The starting design is a 63-residue minibinder that lays its first helix across a ParB/Sulfiredoxin domain-containing protein from Pseudonocardiaceae, with support from its third helix. Every complex here is modelled, and every binding outcome is a prediction rather than a measurement.

The target's sequence: MVDRVDALIEHATGIFNAPNSVVDRDKYAALMSDMAERGWQGPPLLVDGENAFTGSHRIAAVSDLWNRERITVEIPYVQVADLCAEFDIDFDALVEDWVAGSGDMLDLSDRLTELLPAEVVAYLGMDLH

The starting binder: RRRRRRRRRFRFYIRIVIRFLRRRYGKNADVDKLVDDYFDSGDDDEDDFREVLSQIFRIARRQ

In silico complex, binder last:
């Protein structure tokens, strides 16, 4: 399962929009130091275009390293459309059904995690929030 | 803080929906304006968010 996800990884030095704010300043400072030394550590981002479902702290760290120190960090990412195609999920149908939903909404990312193999969800860090 | 997190989440999901609508129906200036106005408003109300989603779908489908 993870091998199939890794085959979809792309790299960018661009900017991704994160869904969450940075909340733990001590963890964040340690992350920035580690990233400056070792680059990106951890799983690829899951994204739709430039919109990241995961990795808000790492995205902020990459941005700060460039803005403050001119350090470039390549970001590994997987497009959600590619992931869905690999696992026979119709992402466009998922989005359409989510918008048309009955009013008891699951978060779109929660709905996606219900359809993906648990190993993939864990690998991409989708299950901890 | 909760209102700021809700607003960020709503904007994130609108960006996902816009990409879907552009894939299916093409780019639409009226949709783009509605989304820009919503983002500029700072609105964090869930009912307003649902209404904006409904409106952008309605407008995009008319094409």
């Amino acid at each position: 399962m993870v091998d199939r996800v890794d085959a979809l990884i792309e790299h960018a030095t661009g900017i991704f929009n994160a869904p969450n704010s940075v909340v733990d300043r001590d963890k964040y400072a340690a992350l920035m130091s580690d990233m400056a030394e070792r680059g990106w550590q951890g799983p690829p981002l899951l994204v739709d275009g430039e919109n990241a479902f995961t990795g808000s702290h790492r995205i902020a760290a990459v941005s700060d390293l460039w803005n403050r120190e001119r350090i470039t960090v390549e970001i590994p990412y997987v497009q959600v459309a590619d992931l869905c195609a690999e696992f026979d999920i119709d992402f466009d149908a998922l989005v359409e059904d989510w918008v048309a939903g009955s009013g008891d909404m699951l978060d779109l990312s929660d709905r996606l995690t219900e359809l993906l193999p648990a190993e993939v969800v864990a690998y991409l860090g989708m299950d901890l929030h | 803080r909760r209102r700021r997190r809700r607003r960020r989440r709503f904007r994130f999901y609108i960006r996902i929906v816009i990409r879907f609508l552009r894939r299916r129906y093409g780019k639409n200036a009226d949709v783009d304006k509605l989304v820009d106005d919503y983002f500029d408003s700072g609105d964090d109300d869930e009912d307003d968010f649902r209404e904006v989603l409904s409106q952008i779908f309605r407008i995009a489908r008319r094409q």

Along the binder's first helix, Phe12, Tyr13, Ile16 and Val17 meet a largely hydrophobic target surface that includes Phe53 and Trp98. Farther along, Phe20 lies against target Val95, while Arg19, Arg23 and Arg24 form salt bridges with the target's Asp48, Asp92 and Glu96. Each mutant is made from, and compared with, the best design so far, which we'll call the incumbent.

We begin with Tyr13 to Gly and Ile16 to Val. Predicted binding is reduced. The tyrosine rests on target Trp98 and Leu108 and hydrogen-bonds to Asp107, whereas glycine only grazes Trp98. The valine shifts toward target Phe91 and Leu108. Losing the aromatic ring is the likelier cost.

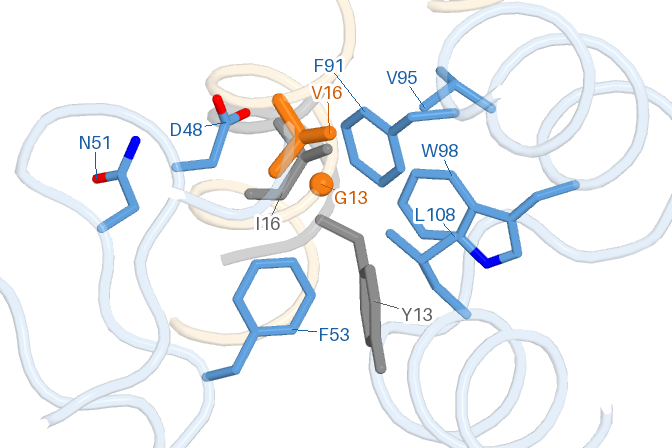
Tyr13 to Gly and Ile16 to Val near target Phe53, Trp98 and Leu108, with old side chains gray, new ones orange and target residues blue. Here and below, any dashes link polar atoms that lie close in one sampled model; a bond that most other predictions lack is treated as absent in the text.

Now take Tyr13 to Asn, with Glu46 to Asn. Computed binding goes down sharply. Asn13 still reaches target Trp98 but loses Asp107 and Leu108. Position 46 has no lasting contact either way, so suspicion falls on the missing tyrosine, though the contacts don't explain why this mutant fares worse than the glycine one.

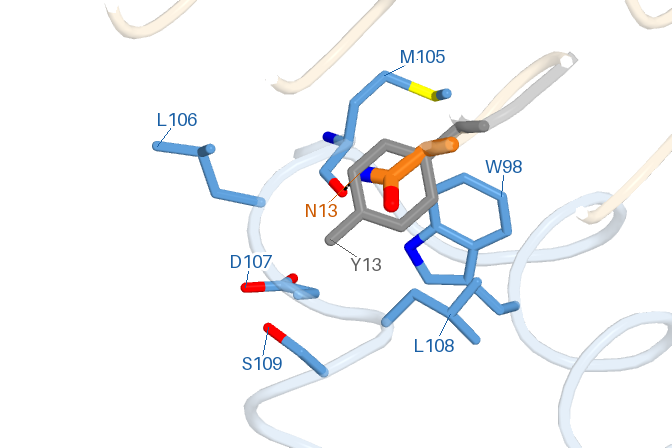
Tyr13 to Asn beside target Trp98, Asp107 and Leu108.

Changing Phe20 to Tyr and Phe49 to Leu is predicted to impair binding. Tyr20 keeps the old packing and adds a hydrogen bond to target Glu96. However, position 49 loses its faint touch on target Trp98, and binder Arg50 loses a hydrogen bond to the backbone of target Gly103. Those losses may outweigh the gain.

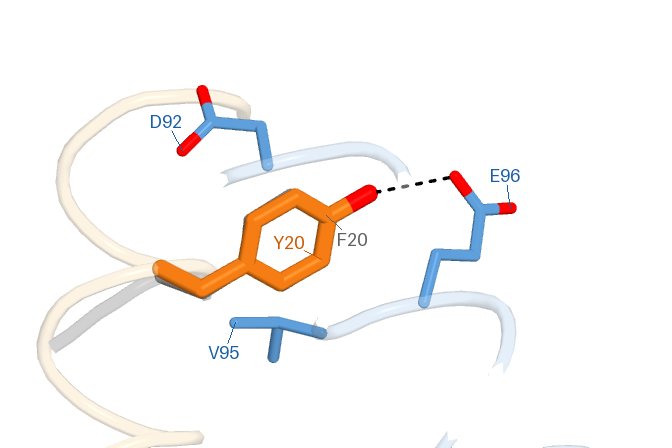
Phe20 to Tyr with target Asp92, Val95 and Glu96.

With Ile16 to Val and Asp43 to Ser, predicted binding is essentially unchanged. The valine trades target Phe53 for Phe91, and loop position 43 stays out of contact. One hydrophobic partner seems able to replace another.

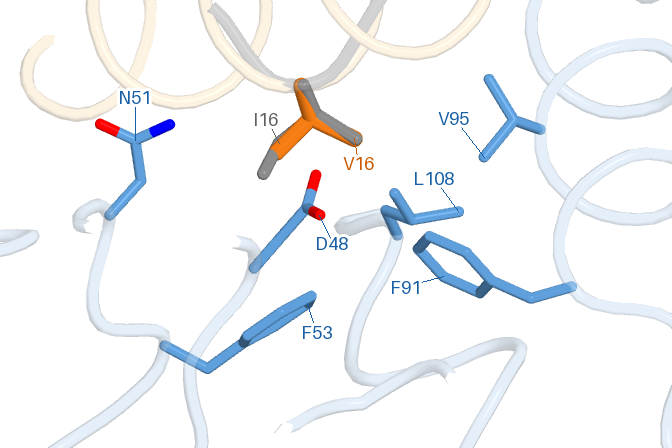
Ile16 to Val among target Asp48, Phe53 and Phe91.

What about Arg23 to Gln and Arg24 to Lys? Predicted affinity is much lower. The arginines bridge to target Asp48, Asp92 and Glu96, and without them the binder cannot be placed reliably. Glutamine has no charge and lysine offers fewer hydrogen bonds, so either edit could loosen the hold on this acidic patch.

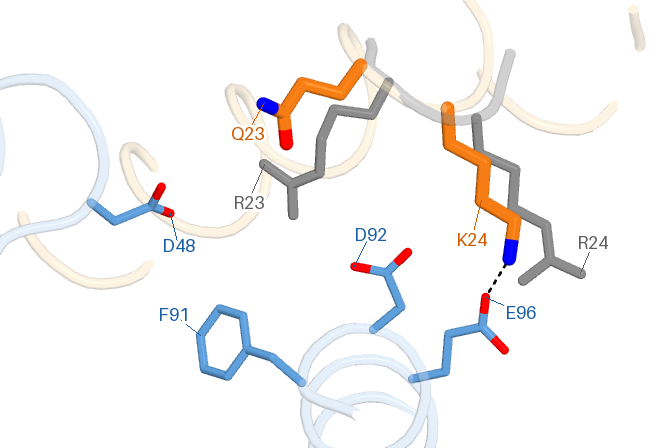
Arg23 to Gln and Arg24 to Lys facing target Asp48, Asp92 and Glu96.

The next mutant, Val17 to Asp with Phe49 to Asn, is predicted to destabilize the complex severely. Both original residues touch target Trp98, the phenylalanine only lightly. The new binding geometry is uncertain, but burying a carboxylate against that ring would probably be costly.

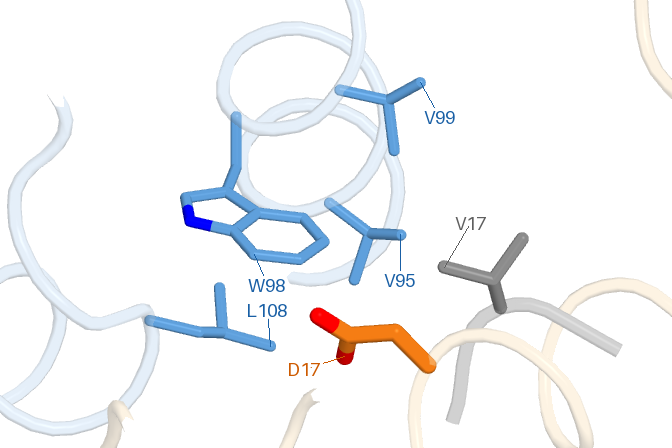
Val17 to Asp, overlaid on the incumbent's pose, near target Val95, Trp98 and Val99.

When we change Arg19 to Lys and Phe20 to Arg, computed binding drops steeply. In the incumbent, these positions supply a salt bridge to target Asp48 and packing against Val95. No dependable arrangement emerges for the mutant, which suggests that extra positive charge alone doesn't satisfy this acidic region.

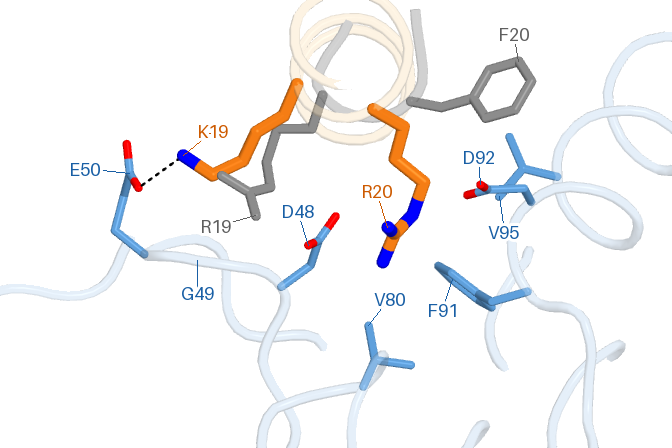
Arg19 to Lys and Phe20 to Arg near target Asp48, Asp92 and Val95.

Arg19 to Ala, paired with Glu46 to Lys, lowers predicted affinity. Alanine scarcely reaches target Asp48, and Lys46 finds no regular partner. The lost salt bridge is a plausible cause, although the charge reversal could also matter.

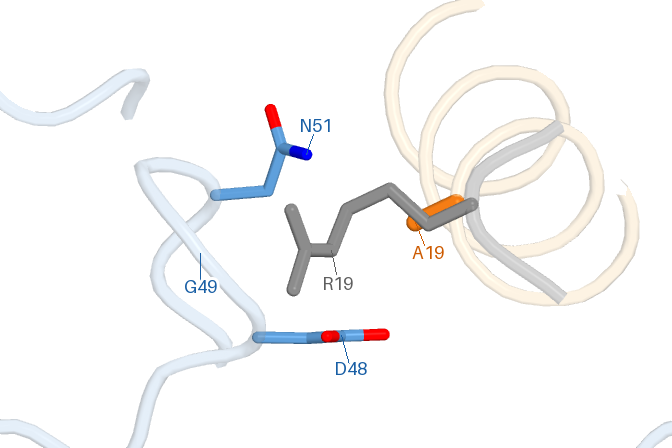
Arg19 to Ala beside target Asp48, Gly49 and Asn51.

Next come Ile16 to Val and Ile18 to Leu, and computed binding stays about level. Valine again settles against target Phe91, this time leaving both Asp48 and Phe53, while position 18 remains off the interface. Position 16 appears to tolerate a smaller aliphatic group.

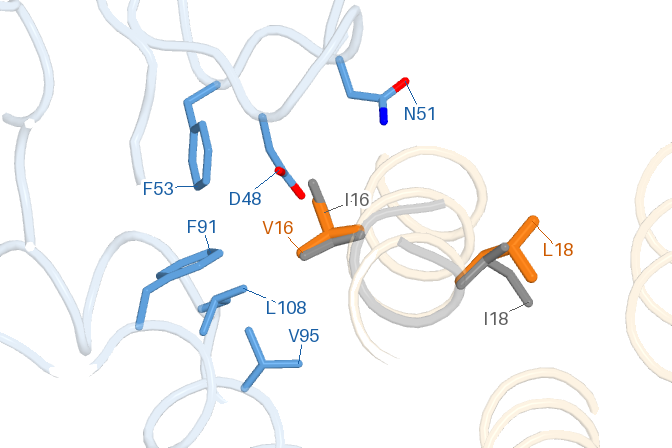
Ile16 to Val and Ile18 to Leu, with target Asp48, Phe53 and Phe91.

For Arg15 to Leu with Glu46 to Ile, predicted binding is reduced. Leucine retains the contact with target Asn51, and position 46 remains unengaged. Binder Arg8 leaves target Pro19, but that also happens in the neutral mutants, so the contacts offer no clear explanation.

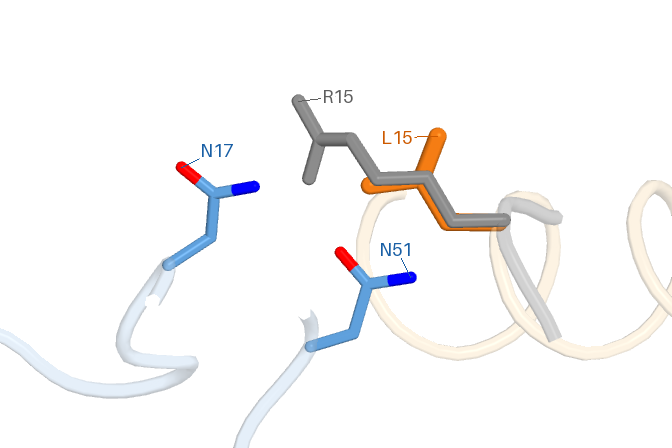
Arg15 to Leu near target Asn17 and Asn51.

Combining Phe20 to His with Arg23 to Ala is predicted to impair binding greatly. Histidine hydrogen-bonds to target Asp92 and still touches Val95, but alanine gives up the salt bridges to target Asp48 and Asp92. The new hydrogen bond probably cannot replace those charge pairs.

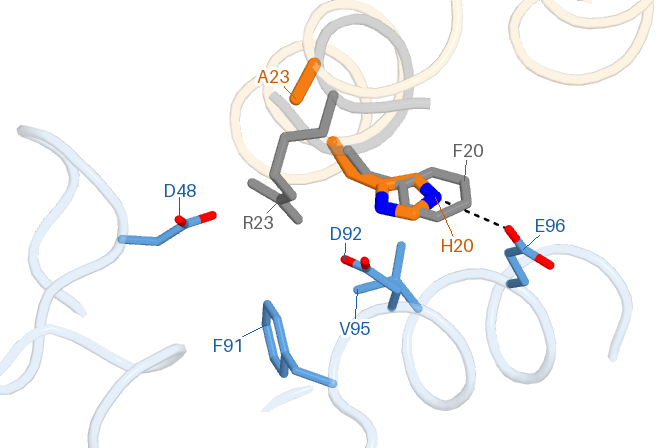
Phe20 to His and Arg23 to Ala opposite target Asp48, Asp92 and Val95.

Now Arg23 to Gly and Arg50 to Gly: predicted affinity is far lower. These edits remove the side chain bridging target Asp48 and Asp92 and the one contacting target Gly103 and Met105, leaving the binder's placement in doubt. Glycine's flexibility may also weaken both helices.

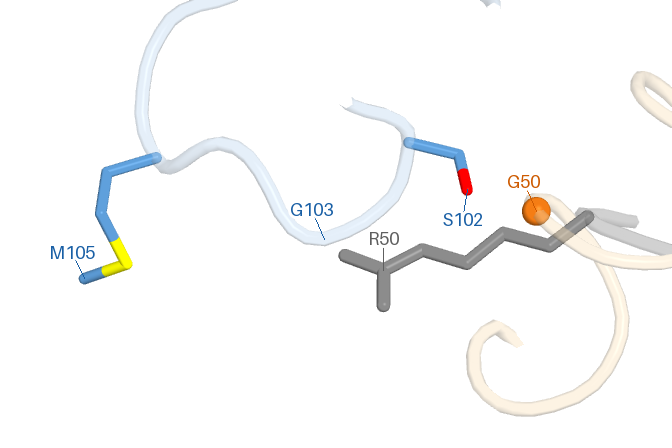
Arg50 to Gly by target Ser102, Gly103 and Met105.

With Arg19 to Gln and Glu46 to Arg, computed binding falls a long way. Glutamine hydrogen-bonds to target Asn51 instead of engaging Asp48. Arg46 makes no sustained contact, but nearby binder Arg50 loses its hydrogen bond to target Gly103. Either change could contribute.

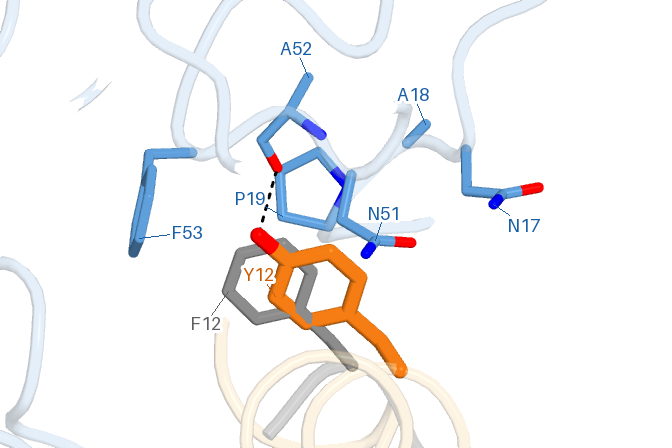
Phe12 to Tyr beside target Pro19, Asn51, Ala52 and Phe53.

That close pairing of edits at positions 19 and 46 is preceded in the run by another mutant of the same incumbent, Phe12 to Tyr with Arg61 to Lys, for which predicted affinity is lower. Tyr12 gains a hydrogen bond to the backbone of target Ala52 but loses Phe53, and position 61 loses a light touch on target Glu96. Aromatic packing may be worth more here than the added bond, much as Gln19's new bond seems a poor exchange for target Asp48.

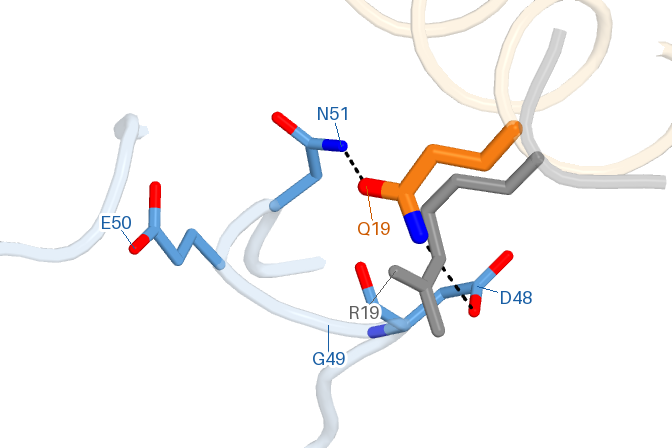
Arg19 to Gln near target Asp48, Gly49 and Asn51.

Consider Arg19 to Asn with Phe20 to Ala. Predicted binding is improved, and this mutant becomes the incumbent. Asparagine replaces the salt bridge with hydrogen bonds to both the side chain and backbone of target Asp48. Alanine still touches target Asp92 and Val95, while binder Val17 gains packing on Val95, and binder Arg23 and Arg24 on Asp92. Smaller side chains may let the helix sit closer, though neither edit is tested alone.

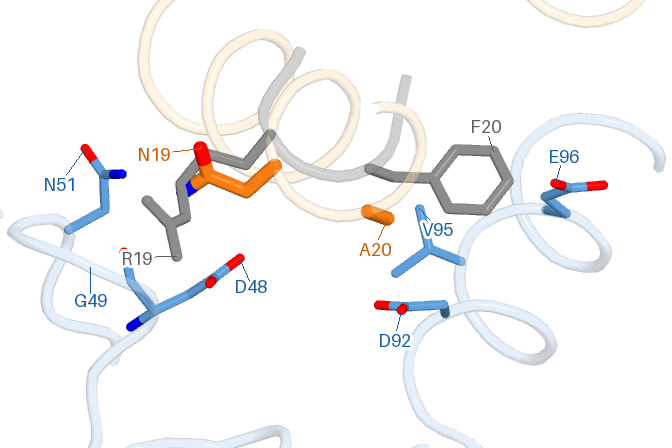
Arg19 to Asn and Phe20 to Ala with target Asp48, Asp92 and Val95.

On that background, Phe57 to Val and Arg61 to Lys are predicted to stabilize the complex, and both carry forward. Valine keeps the contacts with target Glu96 and Val99. Lysine forms a salt bridge to Glu96 that the arginine lacks, and binder Val17 now reaches Val99. The same lysine edit makes no such bridge alongside Phe57, so trimming the ring may give it room.

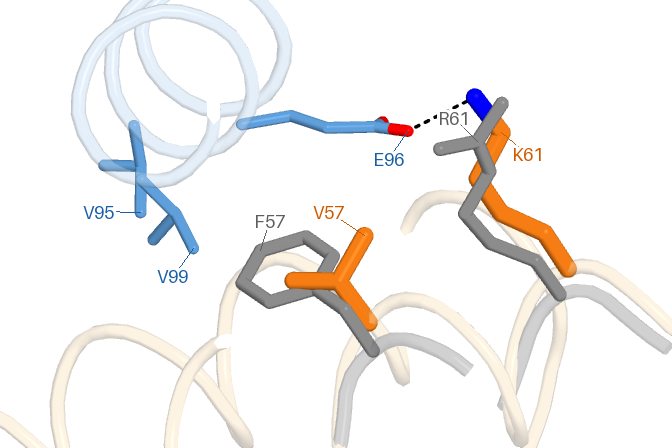
Phe57 to Val and Arg61 to Lys near target Glu96 and Val99.

Add Arg1 to Ser and Ser54 to Lys, and computed binding goes up, giving a new incumbent. Position 1 stays clear of the target. Lys54 brushes target Val99, as the serine does, and also Ser102, while binder Leu53 gains packing against Val99. That packing may help, but such small changes explain the gain only in part.

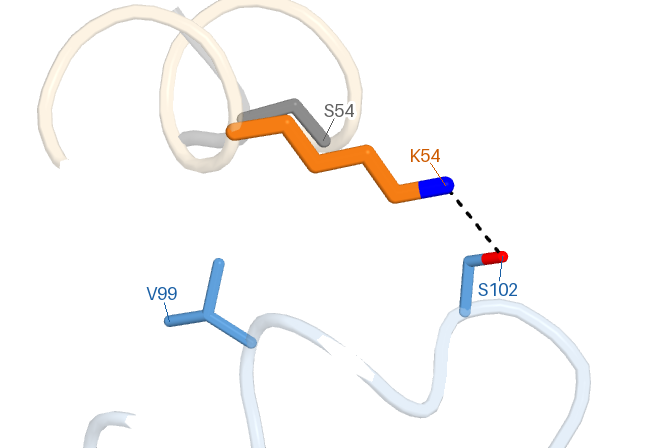
Ser54 to Lys beside target Val99 and Ser102.

With Ala20 to Tyr and Arg23 to Ile, predicted binding is greatly reduced. A bulky ring replaces the methyl group facing target Asp92 and Val95, and isoleucine cannot form the salt bridges to target Asp48 and Asp92. Crowding and lost charge are both plausible causes, but the modelled arrangement is too uncertain to tell.

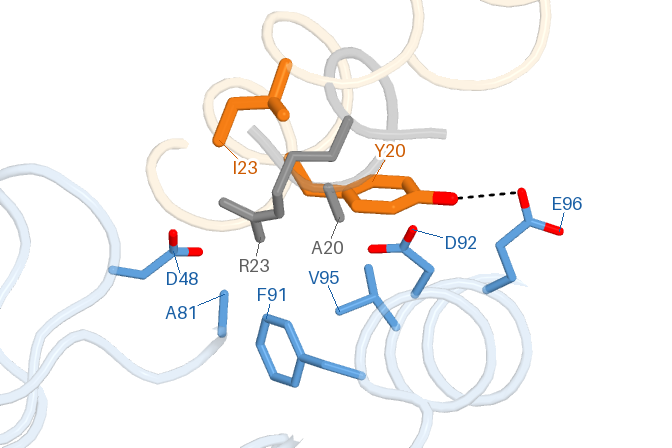
Ala20 to Tyr and Arg23 to Ile near target Asp48, Asp92 and Val95.

The best design overall therefore carries Arg1 to Ser, Arg19 to Asn, Phe20 to Ala, Ser54 to Lys, Phe57 to Val and Arg61 to Lys. Its predicted affinity is far higher than the starting design's, and its interface is modelled with confidence.

Its sequence: SRRRRRRRRFRFYIRIVINALRRRYGKNADVDKLVDDYFDSGDDDEDDFREVLKQIVRIAKRQ

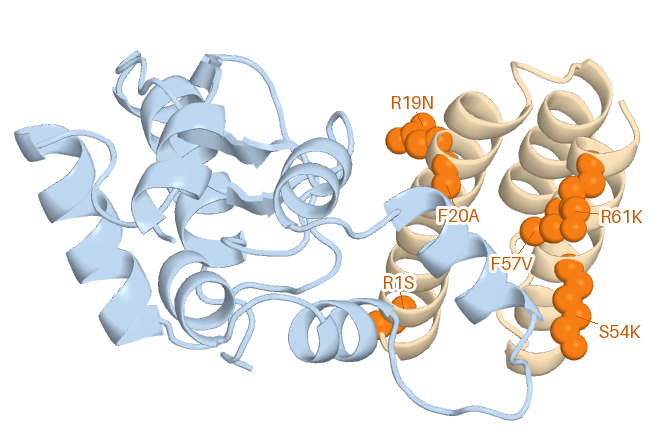
The whole final complex, with the target pale blue, the binder pale orange and side chains that differ from the start as orange spheres.

So what does this target want? The predictions favor a helix with a hydrophobic face: phenylalanine at 12 against target Phe53, tyrosine at 13 against Trp98 and Asp107, isoleucine or valine at 16, and valine at 17. For the target's acidic patch, they favor arginines at 23 and 24, next to a compact pairing of asparagine at 19 and alanine at 20.

On the third helix, they favor Leu53 and Val57 against target Val99, and Arg50 against target Met105. Lysines at 54 and 61 accompany gains, though neither holds a firm contact in the final model.

The predictions argue against stripping the ring from position 13, placing an acid beside target Trp98, or replacing Arg23, although each lesson comes from paired edits. They also caution against trading packing or a salt bridge for a lone new hydrogen bond.